Designing a minibinder for a Hypocreales NAD(P)-binding domain-containing protein

Target sequence: MATSHRRIALFGATGGTGSATVRSFIKRQGFRDSVELRLMVRSTAKLSRMIPELTTYKNIHVFQGQITDKATVGECLRDADTIVCALGENSNIAGVKVLQDLSKTITEVLDDMKRSSTRE

Starting binder, 66 residues: MKKVVEFMMELAENPELIKNTEVSELKPEYFIPFVIIVKEGGKWYLYVFWVYEKDGKVYVLEVKQL

The binder's first helix lies against target Thr17, Ala20, Thr21, Ser24, Phe25 and Arg28. Its first strand pairs with the target backbone from Asp81 to Cys85, and its second strand reaches target Leu110. All structures and binding outcomes here come from computational prediction, not measurement. Each variant alters the running best, initially the starting binder, and is compared with it.

1. What does Val38→Lys do in the first strand? Prediction: it is expected to give a weaker binder. Either side chain only grazes target Asp81 and Thr82, so the contacts do not explain the loss. Valine's preference for strands may matter.

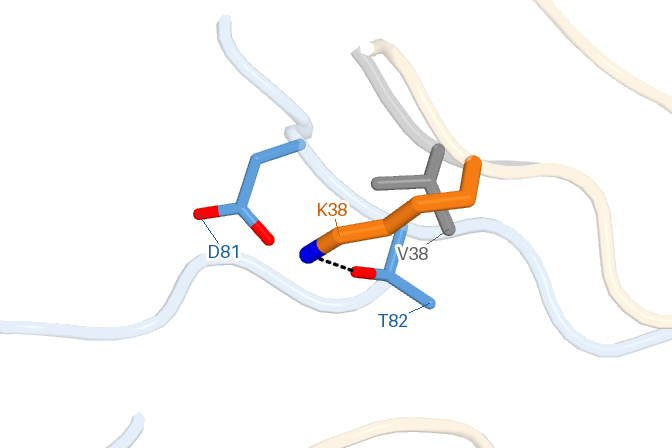
Binder Val38→Lys beside target Asp81 and Thr82, with the old side chain gray, the new one orange and target residues blue. Here and below, any dashes link polar atoms that lie close in one sampled model; only those that persist from model to model count as bonds in the text.

2. How does Ile37→Lys, one position earlier, fare? Prediction: computed affinity falls sharply. Binder Ile37 pairs its backbone with target Ile83 and rests against Ile83 and Ile106. With lysine, the binder cannot be placed reliably, probably because this hydrophobic patch is a poor place to bury a charge.

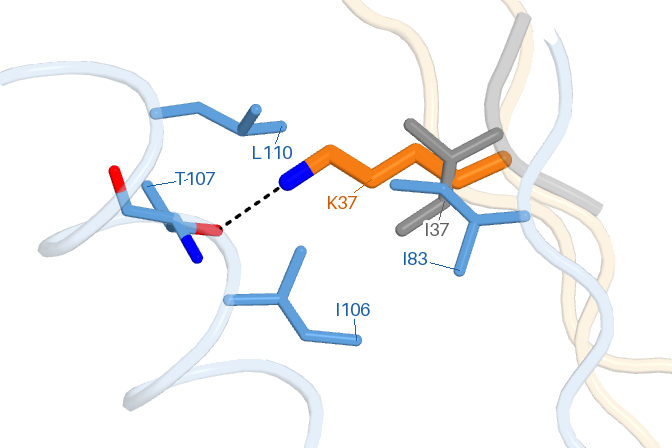
Binder Ile37→Lys with target Ile83, Ile106, Thr107 and Leu110.

3. What follows from Met9→Tyr + Val35→Tyr, in the first helix and first strand? Prediction: the pair is expected to diminish binding greatly. Binder Met9 lies against target Ser24, Phe25 and Arg28, while binder Val35 pairs with target Cys85. No dependable bound arrangement emerges afterward. The rings may be too bulky, though either substitution could be responsible.

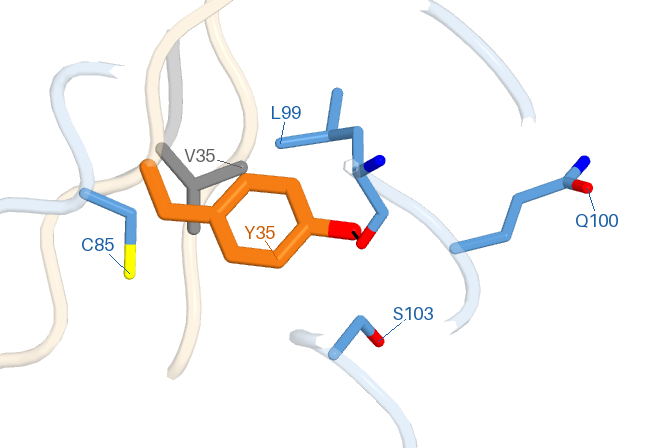
Binder Val35→Tyr with target Cys85, Leu99, Gln100 and Ser103.

4. What about Ile32→Leu in the first strand? Prediction: modelled affinity is about the same, and the starting binder stays. Isoleucine has no consistent partner at this stage, and leucine only brushes target Thr17, Gly88 and Asn90.

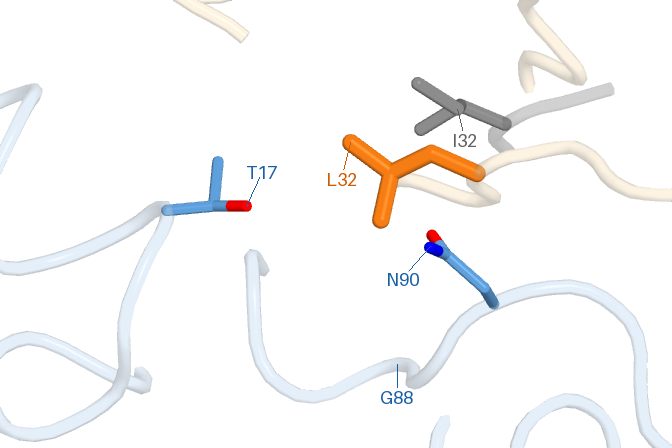
Binder Ile32→Leu with target Thr17, Gly88 and Asn90.

5. How does Phe31→Tyr, in the adjoining binder loop, compare? Prediction: computed affinity hardly moves, so phenylalanine stays. It packs against target Ser91 and shares a backbone hydrogen bond with it, whereas tyrosine merely skims target Ser91 and Val96. That bond appears dispensable.

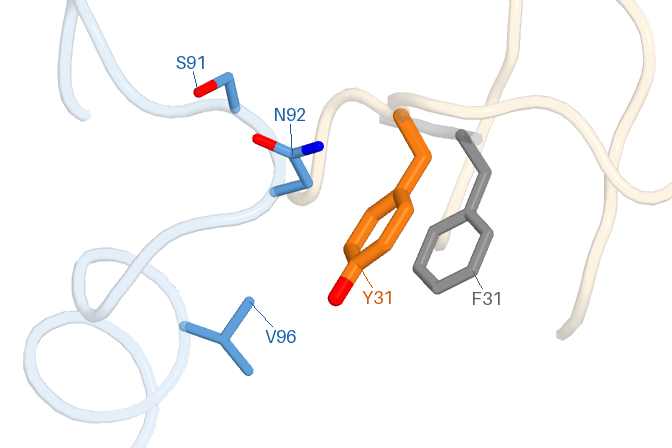
Binder Phe31→Tyr with target Ser91, Asn92 and Val96.

6. What does Ala12→Val do in the first helix? Prediction: it is expected to boost binding, and it joins the running best. Alanine scarcely reaches target Arg6, Ile8, Thr82 and Val84. Valine settles against target Ile8 and Thr82 and makes a backbone hydrogen bond to Arg6. Its two extra methyl groups plausibly fill spare space.

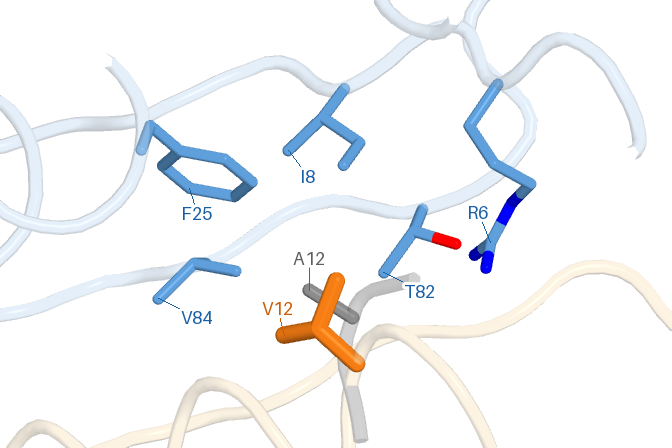
Binder Ala12→Val with target Arg6, Ile8, Phe25, Thr82 and Val84.

7. How does Met8→Ile + Val35→Ile, in the first helix and first strand, fare? Prediction: modelled affinity rises, and both are carried forward. Binder position 8 trades packing on target Thr17 for light contact with Thr17, Thr21 and Val84. Position 35 keeps its hold on target Cys85 and Leu99. Binder Val12 now meets target Phe25, and binder Ile36 meets target Val84. The fit may be snugger overall, but neither substitution can take sole credit.

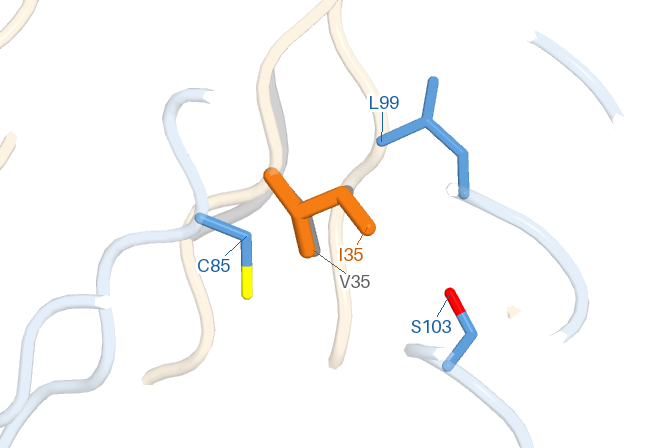
Binder Val35→Ile with target Cys85, Leu99 and Ser103.

8. What comes of Val5→Gly in the first helix? Prediction: the variant is expected to bind more tightly and becomes the running best. Valine presses on target Ala20 and Thr21, which glycine hardly touches. Binder Met1 gains contact with target Gly16, binder Ile8 packs on target Thr21, and binder Glu6 forms a backbone hydrogen bond to target Arg28. The two contacts just gained by binder Val12 and Ile36 disappear. Glycine usually destabilizes helices, but here it may let the helix settle closer.

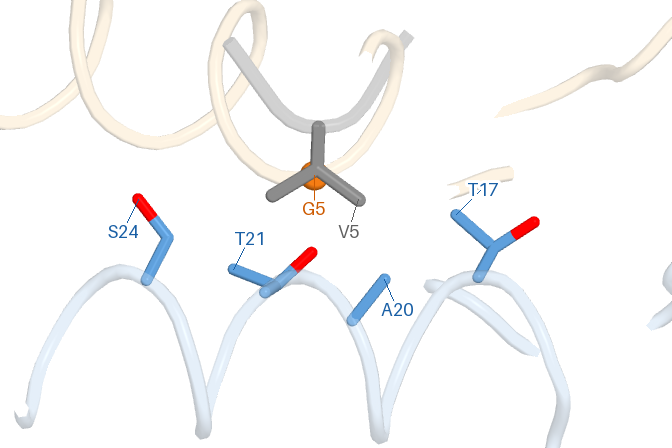
Binder Val5→Gly with target Thr17, Ala20, Thr21 and Ser24.

9. What does Glu6→Leu + Glu13→Lys do in the same helix? Prediction: computed affinity stays about level, and neither is kept. Position 6 shifts its backbone hydrogen bond from target Arg28 to Ser24. Position 13 loses a salt bridge and puts a positive charge beside Arg28. New packing, including binder Val4 on target Thr17, may compensate, although other contacts are lost.

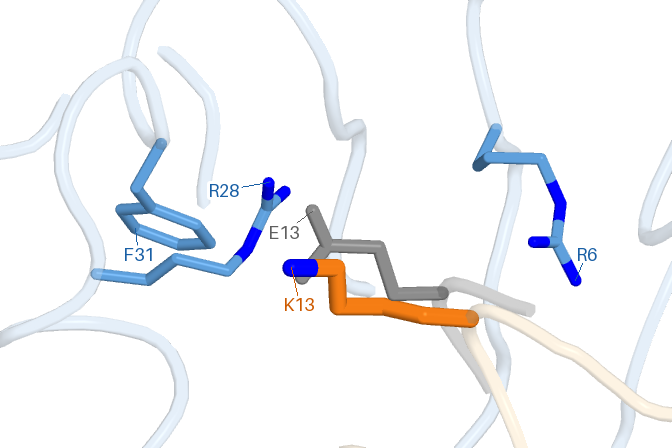
Binder Glu13→Lys with target Arg6, Arg28 and Phe31.

10. How does Lys2→Arg + Glu29→Asp, in the first helix and a loop, compare? Prediction: modelled binding is essentially unchanged, so the running best stands. Arginine leans more fully on target Ala20 than lysine does, and aspartate brushes target Ser91, where glutamate has no steady partner. Both preserve charge, and gains and losses elsewhere seem to cancel.

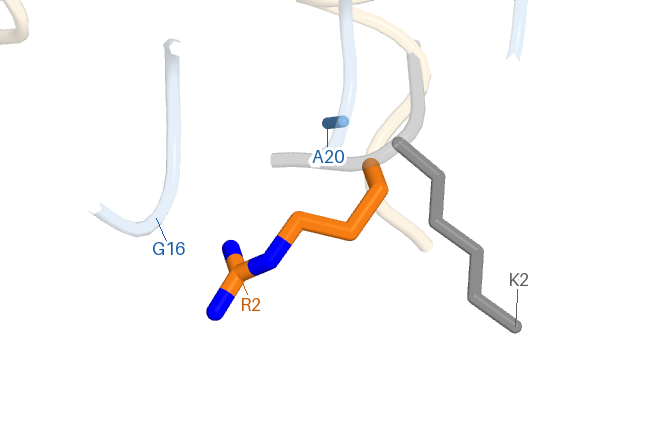
Binder Lys2→Arg with target Gly16 and Ala20.

11. What follows from Ile35→Val + Lys39→Gln in the first strand? Prediction: expected affinity is similar, and neither is adopted. Packing on target Leu99 and Asp81 is lost at these positions, but their backbone hydrogen bonds to target Cys85 and Asp81 persist. Strand pairing may matter more than these side-chain differences.

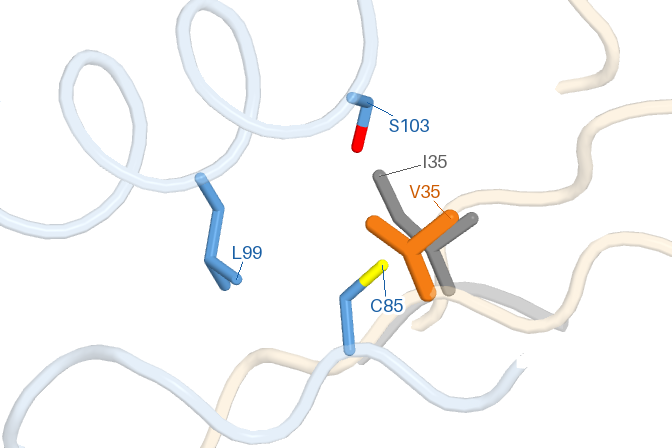
Binder Ile35→Val with target Cys85, Leu99 and Ser103.

12. What about Lys39→Arg alone? Prediction: computed affinity holds steady, and lysine remains. Both positive residues lie against target Asp81 and pair with its backbone, consistent with a tolerant position.

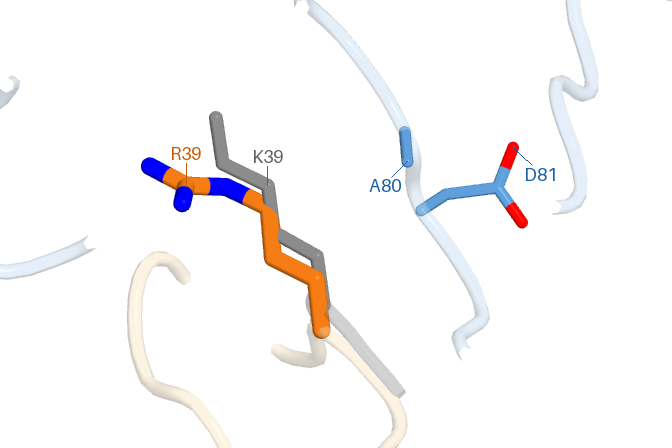
Binder Lys39→Arg with target Ala80 and Asp81.

13. How does Ile36→Leu + Leu46→Ile, in the first and second strands, fare? Prediction: modelled binding is comparable, and the pair is set aside. Position 36 goes from grazing target Thr82 and Ile83 to packing on Val84, while position 46 still barely reaches target Thr107. An added contact need not bring a predicted gain.

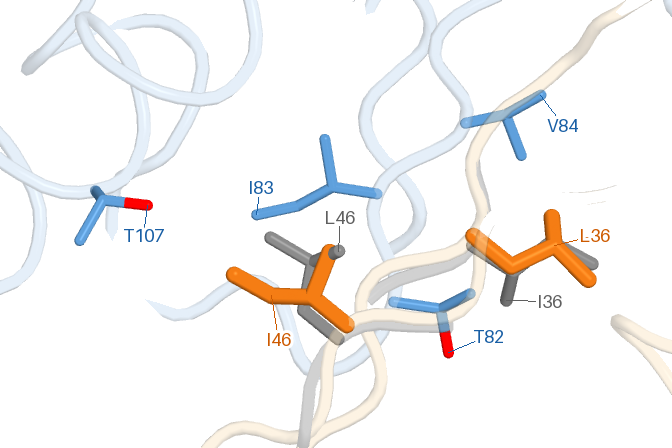
Binder Ile36→Leu + Leu46→Ile with target Thr82, Ile83, Val84 and Thr107.

14. What does Val48→Glu + Trp50→Arg do in the second strand? Prediction: computed affinity increases, and both enter the running best. Neither original residue contacts the target consistently. Binder Glu48 now hydrogen-bonds to target Gln100, and binder Arg50 lightly touches target Ile93 and Val96. Binder Phe31 gains packing on those two residues and a backbone hydrogen bond to target Asn92. The polar contact and a better-seated loop may both help, but the substitutions are not tested separately.

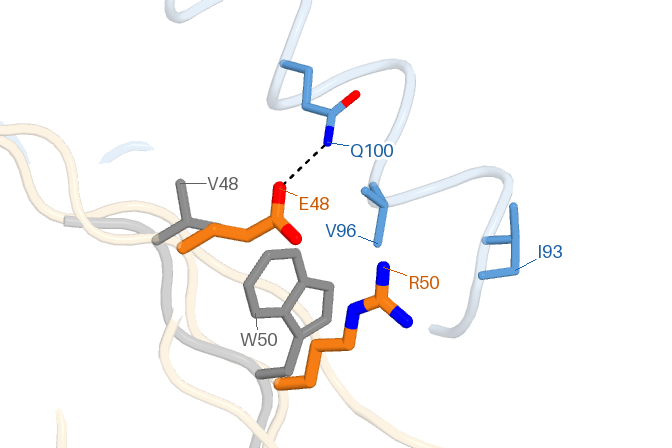
Binder Val48→Glu + Trp50→Arg with target Ile93, Val96 and Gln100.

15. What comes of Met1→Asn + Glu29→Ser, at the amino terminus and in a loop? Prediction: expected affinity barely shifts, and neither is retained. Asparagine keeps methionine's contact with target Gly16 but loses Thr17 and Asn90, suggesting that those contribute little. Position 29 only skims target Asn92 either way.

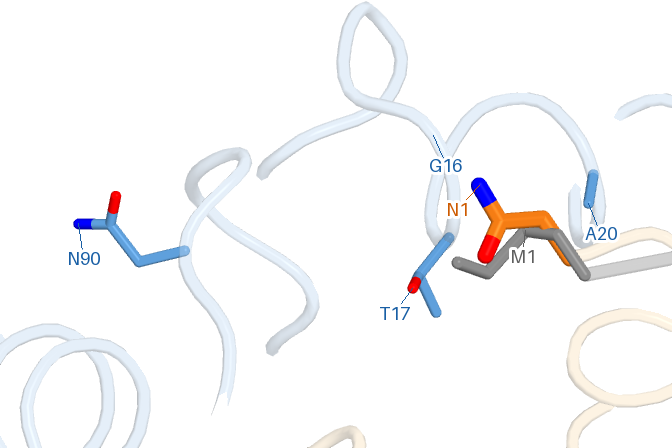
Binder Met1→Asn with target Gly16, Thr17, Ala20 and Asn90.

16. How does Met1→Lys + Glu6→Arg, at the terminus and in the first helix, compare? Prediction: modelled affinity is much the same, leaving the running best in place. Of methionine's partners, lysine retains only target Gly16. Position 6 loses its backbone hydrogen bond to target Arg28 and brings a like charge near it. The contacts do not explain why this is tolerated.

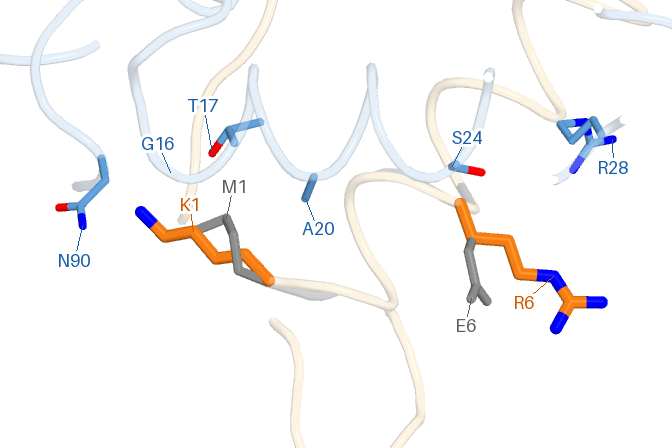
Binder Met1→Lys + Glu6→Arg with target Gly16, Thr17, Ala20, Ser24, Arg28 and Asn90.

The best design overall is variant 14, which is predicted to bind far more tightly than the start and has a confidently modelled interface. It carries Val5→Gly + Met8→Ile + Ala12→Val + Val35→Ile + Val48→Glu + Trp50→Arg.

Its sequence: MKKVGEFIMELVENPELIKNTEVSELKPEYFIPFIIIVKEGGKWYLYEFRVYEKDGKVYVLEVKQL

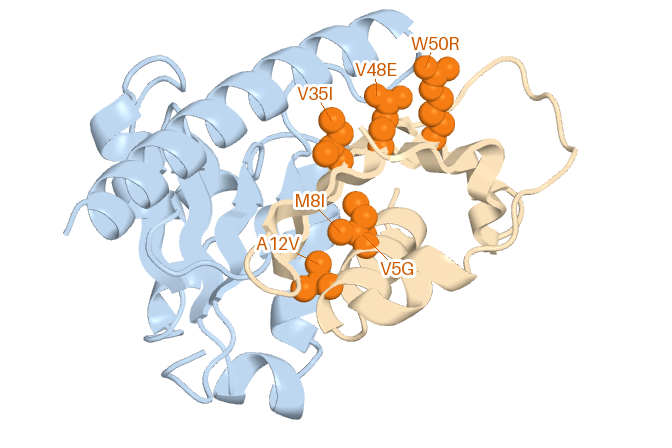
The final complex, with the target pale blue, the binder pale orange and side chains that differ from the start as orange spheres.

The predictions favor a binder strand whose positions 35, 37 and 39 pair with the backbone of target Cys85, Ile83 and Asp81. Binder position 35 suits isoleucine or valine, 37 suits hydrophobic isoleucine, and 39 accepts several long polar side chains. Binder Phe31, Pro33 and Trp44 cover neighboring hydrophobic surface, and Glu48 with Arg50 is favored as a pair near target Gln100 and Val96.

On the binder helix, the predictions favor glycine at 5 and valine at 12, with Ile8 and Met9 supplying further packing. The substitutions tried at 1, 2, 6, 13 and 29 make little difference. They argue against lysine at 38, and much more strongly against lysine at 37 or tyrosines at 9 and 35 together.